# Reading substitutions in a minibinder for CutA1

The target is CutA1 divalent ion tolerance protein from Pterygota.

Target sequence: MEYEPGTHSVAYVTAPNDETAKKIARGLVENKLAACVNIIPQITSIYEWKDKIEEDSEVLMMIKTRTSIIEELTKYVRENHPYEVCEVITLPIQSGNPPYLKWLGEAVKEKN

Starting minibinder sequence: DYEYFKDAEEADVEILFRIFEKLKEASAEGDEREYRIALRALKHFARLQKYKNKELYEFAALFYDLAEEVGPSGGLTDEMFERLLEDFFSR

Predicted structure:
């Protein structure tokens, strides 16, 4: 069965530290809202603050999941993230290694 | 409290006050880590307001400066927050 582009997605979530990222990631996998979470332990966030450019050290979560479950995944992140308006963005997966994409779909729960 | 930010969305004002409560609780418990996280959340909230609601942005930025100066052990209080609100809206 061929993979239809966009059936799965990558979600990116920024976390303030490693412990927060690991806690959320564990919950996502345990609840079958994600097949896998890759944690990038050190990123530099560059942004404007009070008319100056600032830099912060943060953590990035790369979450592999089914596109159909993103609404539920986002709700879980919102409920468990220390920021009230957490950064969650998603990108559709256009293609990939067929057996991996098949496994990804099997590891994530189906939308109710 | 809602009357201070008449042009702001109610949900955003509620977020600001919840962040204040988190900072106050962390300070009262001596939880430096939770205080630092809440302070980062306040800055993040303020950044989201810059192009959405100028008044809320400016207040949140001032509140960030106050909370940063007070620090996790300085005992952030209701009175400090209320005075900041009063001063901001009396200008």
């Amino acid at each position: 069965m061929e993979y239809e582009p966009g059936t799965h997605s990558v979600a990116y979530v920024t976390a303030p530290n490693d412990e927060t990222a690991k806690k959320i990631a564990r919950g996502l996998v345990e609840n079958k809202l994600a097949a896998c979470v890759n944690i990038i332990p050190q990123i530099t966030s560059i942004y404007e603050w009070k008319d100056k450019i600032e830099e912060d050290s943060e953590v990035l979560m790369m979450i592999k999941t089914r596109t159909s479950i993103i609404e539920e995944l986002t709700k879980y992140v919102r409920e468990n993230h220390p920021y009230e308006v957490c950064e969650v963005i998603t990108l559709p997966i256009q293609s990939g290694n067929p057996p991996y994409l098949k496994w990804l779909g099997e590891a994530v729960k189906e939308k109710n | 409290d809602y009357e201070y930010f008449k042009d702001a969305e109610e949900a955003d004002v509620e977020i600001l006050f919840r962040i204040f409560e988190k900072l106050k609780e962390a300070s009262a418990e001596g939880d430096e880590r939770e205080y630092r996280i809440a302070l980062r959340a306040l800055k993040h909230f303020a950044r989201l307001q810059k192009y959405k609601n100028k008044e809320l942005y400016e207040f949140a930025a001032l509140f960030y400066d106050l909370a940063e100066e007070v620090g996790p052990s300085g005992g952030l209080t209701d009175e400090m927050f209320e005075r900041l609100l009063e001063d901001f809206f009396s200008r």

All structures and binding effects described here are computed, not measured.

## Design 1: I19Y + R47Y + L48M + Y57K

How do four substitutions across the binder's three helices fare against the start?

Prediction: They are predicted to diminish binding greatly, and no reliable bound arrangement emerges. Originally, binder R47 lies against target Y47 and W49, and binder L48 against target V85, while the other two positions contribute little contact. No single substitution can be blamed.

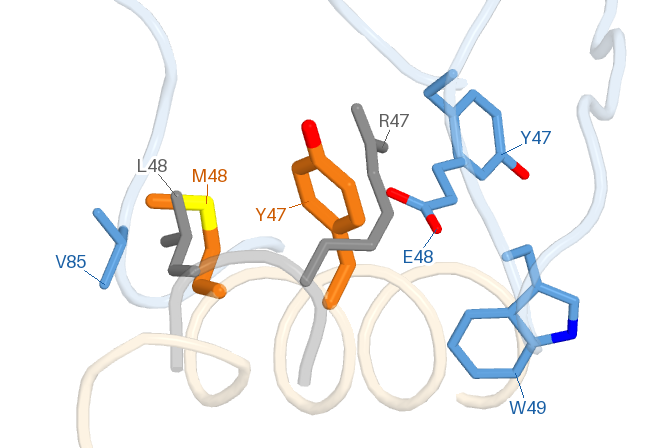
R47Y and L48M near target Y47, E48, W49 and V85, with old side chains gray, new ones orange and target residues blue. These views use one predicted model apiece and draw its polar contacts as dashes; the text counts only contacts that most of the models share.

## Design 2: L48A

What does a smaller side chain do here in helix 2?

Prediction: This design is predicted to bind far more tightly and becomes the incumbent. Alanine still touches target V85. Binder I19 now meets target E84 and binder R47 forms a salt bridge with target E87, though some other contacts disappear. Less bulk may let the helix settle better.

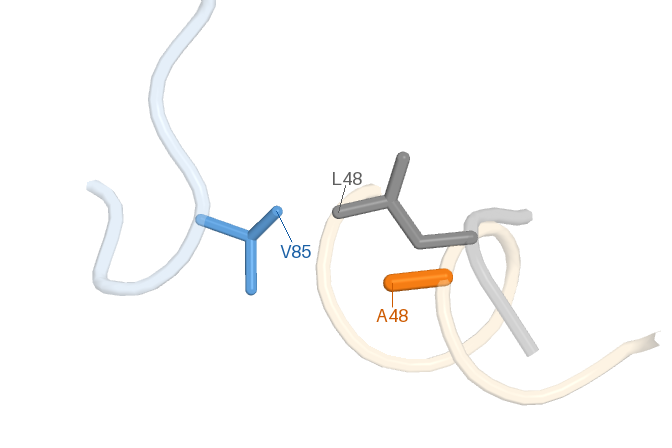
L48A beside target V85.

## Design 3: A41S

What follows from adding a hydroxyl in helix 2?

Prediction: Computed binding is essentially unchanged, so the incumbent stays. Serine keeps alanine's contact with target Y83 and adds a hydrogen bond to the backbone of target E84, perhaps only repaying the cost of shedding water.

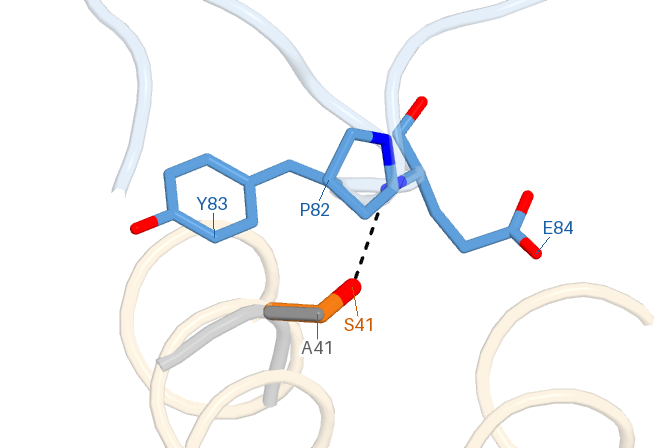
A41S near target P82, Y83 and E84.

## Design 4: K22D + A61E

How does the binder respond to new acids in helices 1 and 3?

Prediction: The pair is predicted to diminish binding sharply and is dropped. Binder position 22 loses its salt bridge to target E84. Binder E61 touches target W49 as well as K50, but binder R47 leaves that tryptophan. A charge against the aromatic ring may be costly, though neither substitution is isolated.

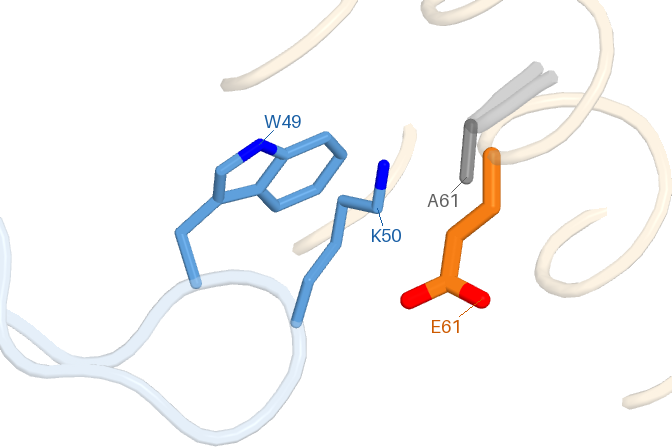
A61E near target W49 and K50.

## Design 5: H44D + D65L

What happens when helix 2 gains an acid and helix 3 loses one?

Prediction: The design comes out behind in the prediction. Binder H44 rests against target Y83 and E87, whereas aspartate brings a like charge near E87. Binder L65 touches target K50 but cannot keep the salt bridge. Either electrostatic change could account for the decline.

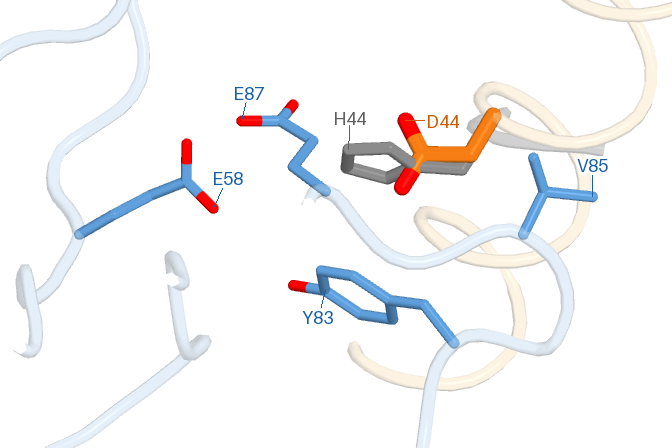
H44D near target E58, Y83, V85 and E87.

## Design 6: S73G

What does glycine do in this binder loop?

Prediction: Modelled binding holds level, and the incumbent remains. Neither serine nor glycine makes lasting contact with the target.

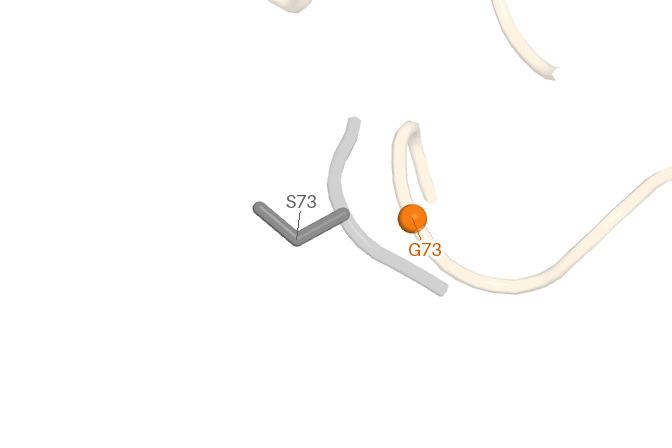
S73G, with no target residue close enough to draw.

## Design 7: A41E

How does glutamate compare with alanine at this helix 2 position?

Prediction: The variant is predicted to bind more weakly. Like serine, glutamate touches target Y83 and hydrogen-bonds to the backbone of target E84, but it also puts a negative charge near that acid. Binder R47 loses its bridge to target E87. Repulsion and extra length plausibly outweigh the hydrogen bond.

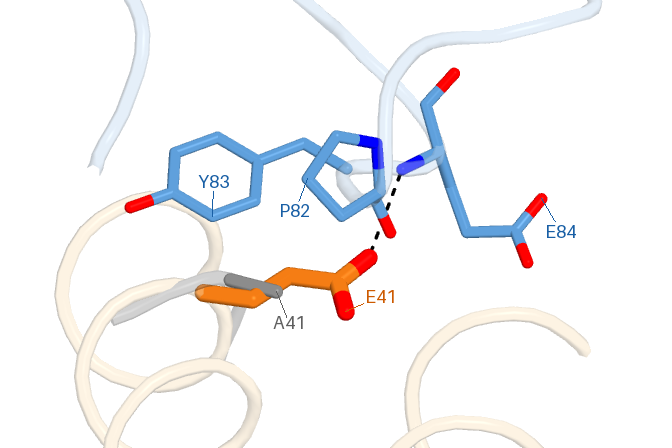
A41E near target P82, Y83 and E84.

## Design 8: K22R + R33M

What comes of replacing basic residues in helices 1 and 2?

Prediction: The design ties with the incumbent in the prediction and is not kept. Binder R22 retains the bridge to target E84 and hydrogen-bonds to the backbone of target P82. Binder M33 gives up the bridge to target E19 and only grazes target N17. Gain and loss may cancel, or both may be minor.

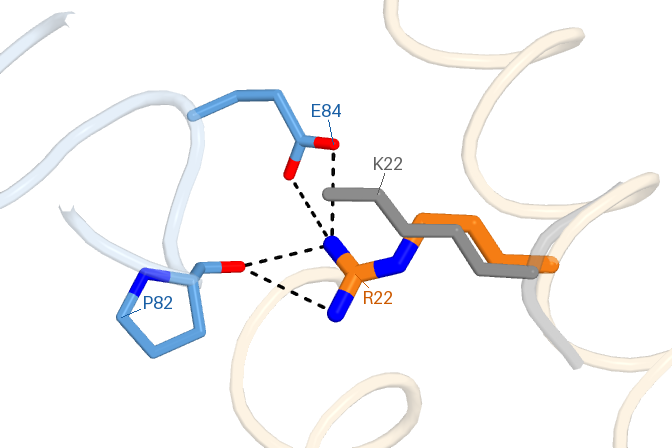
K22R near target P82 and E84.

## Design 9: D7N

What is the effect of neutralizing this binder loop residue?

Prediction: No appreciable change in binding is expected, and the incumbent stands. The position has no persistent target partner before or after.

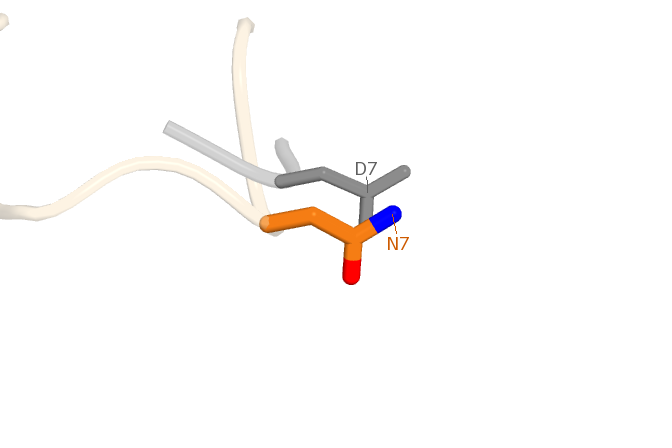
D7N, with no target residue close enough to draw.

## Design 10: F45N

How does a small amide compare with an aromatic ring in helix 2?

Prediction: Asparagine is predicted to diminish binding severely. Both side chains only brush target V85, so contacts do not explain the drop. Phenylalanine may support the binder's own hydrophobic core.

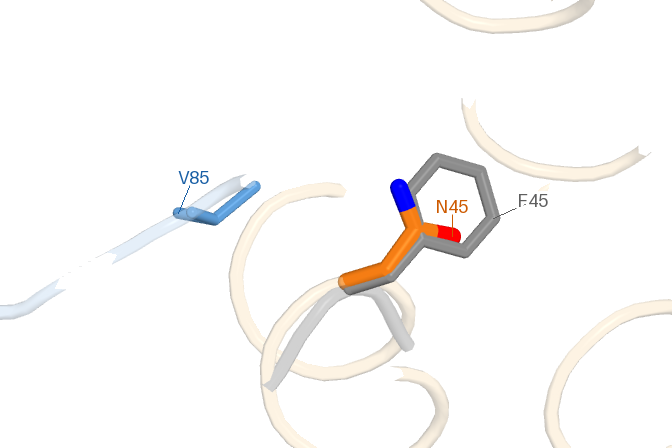
F45N beside target V85.

## Design 11: I19K + K43Y + H44Y + Y64Q

What results from changing these residues in all three helices?

Prediction: The design falls far behind in the prediction, with no dependable docking. In the incumbent, binder K43 engages target Y47, W49 and E54, while binder I19, H44 and Y64 touch target E84, Y83 and W49, respectively. With so much altered, the cause is unresolved.

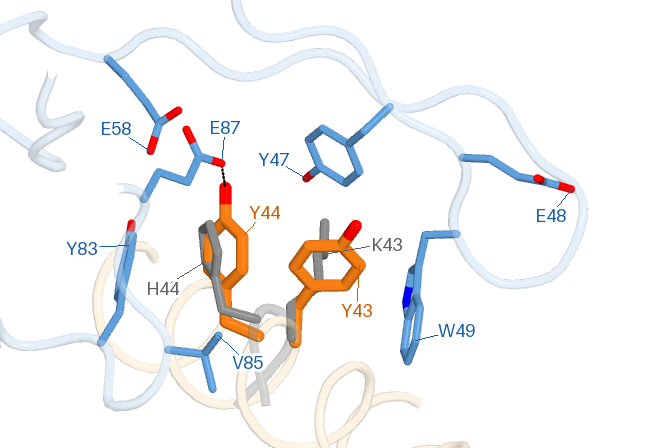
K43Y and H44Y near target Y47, W49, Y83 and E87.

## Design 12: A46I + Y64V

How do branched side chains fare at these sites in helices 2 and 3?

Prediction: This design is predicted to bind much more weakly. Both positions still touch target W49, but binder K43 and R47 lose their hold on target Y47. Reshaping the surface around the tryptophan may displace neighboring contacts.

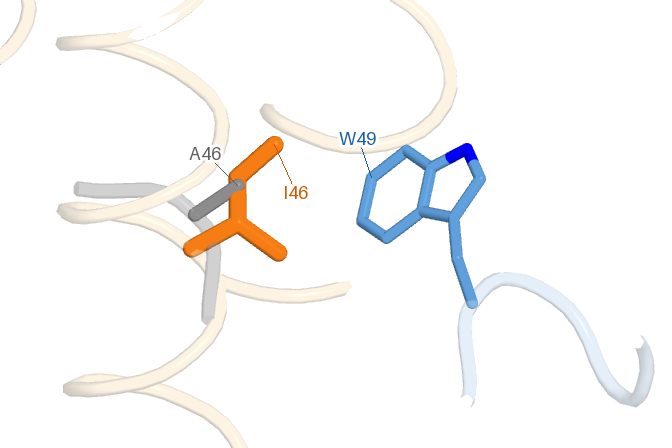
A46I beside target W49.

## Design 13: A41D + H44N

What do aspartate and asparagine do together in helix 2?

Prediction: Predicted binding stays about even, leaving the incumbent in place. Binder D41 keeps touching target Y83 and hydrogen-bonds to the backbone of target E84, despite the like charge nearby. Binder N44 only skims target Y83 and E87, which histidine lay against. Opposing effects could be hidden within the pair.

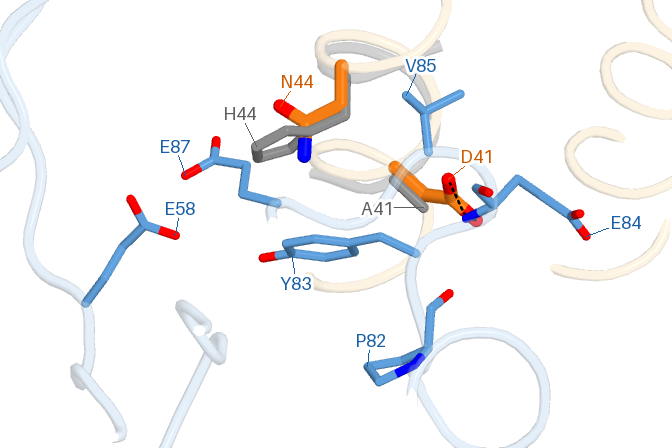
A41D and H44N near target Y83, E84, V85 and E87.

## Design 14: R36K + H44N

How does that asparagine fare alongside lysine in the same helix?

Prediction: The pair is predicted to boost binding, making this the incumbent. Binder N44 now hydrogen-bonds to target E87 and the backbone of target V85, and binder R40 gains bridges to target D56 and E58. Binder position 36 stays out of steady contact, so the neutral amide is the likelier contributor, though it is never tested alone.

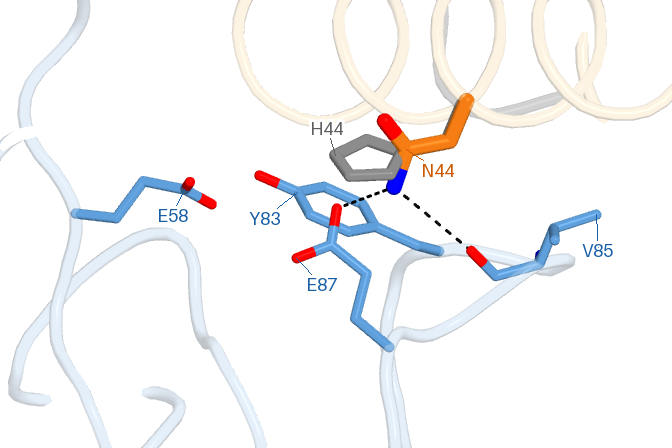
H44N near target E58, Y83, V85 and E87.

## Design 15: R40Y + K43I

What happens when two helix 2 charges give way to uncharged side chains?

Prediction: The incumbent stays, as the variant is predicted to bind more weakly. Binder R40 bridges target D56, E58 and E87, and binder K43 bridges target E54. Tyrosine and isoleucine keep some packing but none of these bridges, suggesting that this acidic surface favors positive partners.

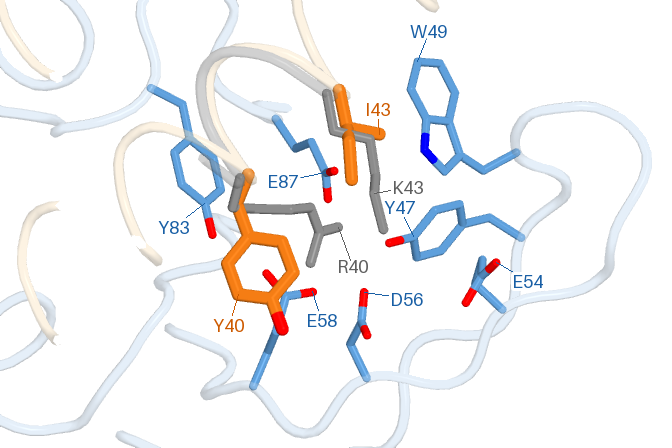
R40Y and K43I near target Y47, W49, E54, D56, E58 and E87.

## Design 16: E10R + A26L + A41S + A61V

How does this combination, spanning the three helices, compare?

Prediction: It comes out ahead in the prediction and becomes the incumbent. Binder S41 again hydrogen-bonds to the backbone of target E84, and binder V61 adds nonpolar contact with target W49 while still touching K50. Binder positions 10 and 26 have no steady target contact. A41S alone makes no clear difference earlier, and credit cannot be assigned here.

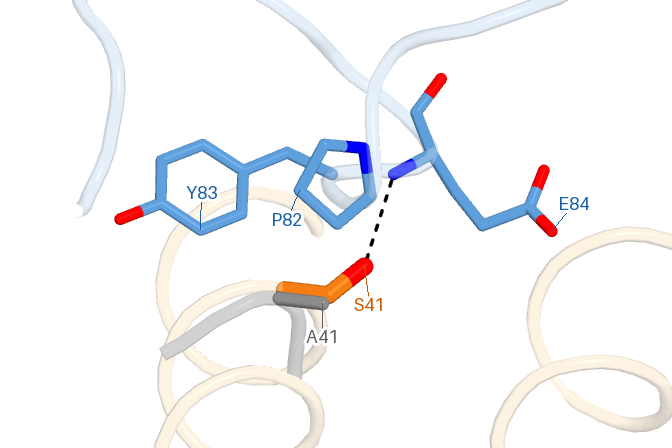
A41S near target P82, Y83 and E84.

## What the target wants

Design 16 is the overall best, predicted to bind far more tightly than the start. It carries E10R + A26L + R36K + A41S + H44N + L48A + A61V.

Final sequence: DYEYFKDAERADVEILFRIFEKLKELSAEGDEREYKIALRSLKNFARAQKYKNKELYEFAVLFYDLAEEVGPSGGLTDEMFERLLEDFFSR

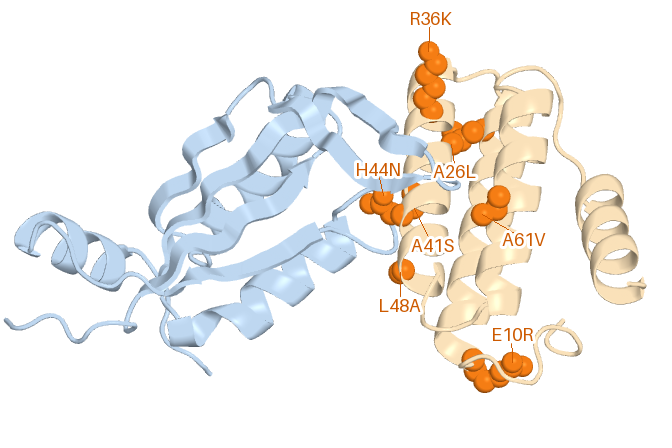
The final complex, with the target pale blue, the binder pale orange and side chains that differ from the start as orange spheres.

The predictions favor an interface centered on binder helix 2. Its long basic residues R40, K43 and R47 pair with target E54, D56, E58 and E87 while lying against target Y47. Binder A46, V61 and Y64 supply packing around target W49, and binder D65 complements target K50.

Along target Y83 to E87, the predictions favor compact side chains: alanine or serine at binder position 41, a neutral hydrogen-bonding residue at 44, and alanine at 48, the clearest single gain. They also favor keeping binder F45. They disfavor glutamate at 41 and, on evidence from paired substitutions, acids at 44 or at 22 and 61, removing the charges at 40 and 43, and reshaping 46 and 64 together.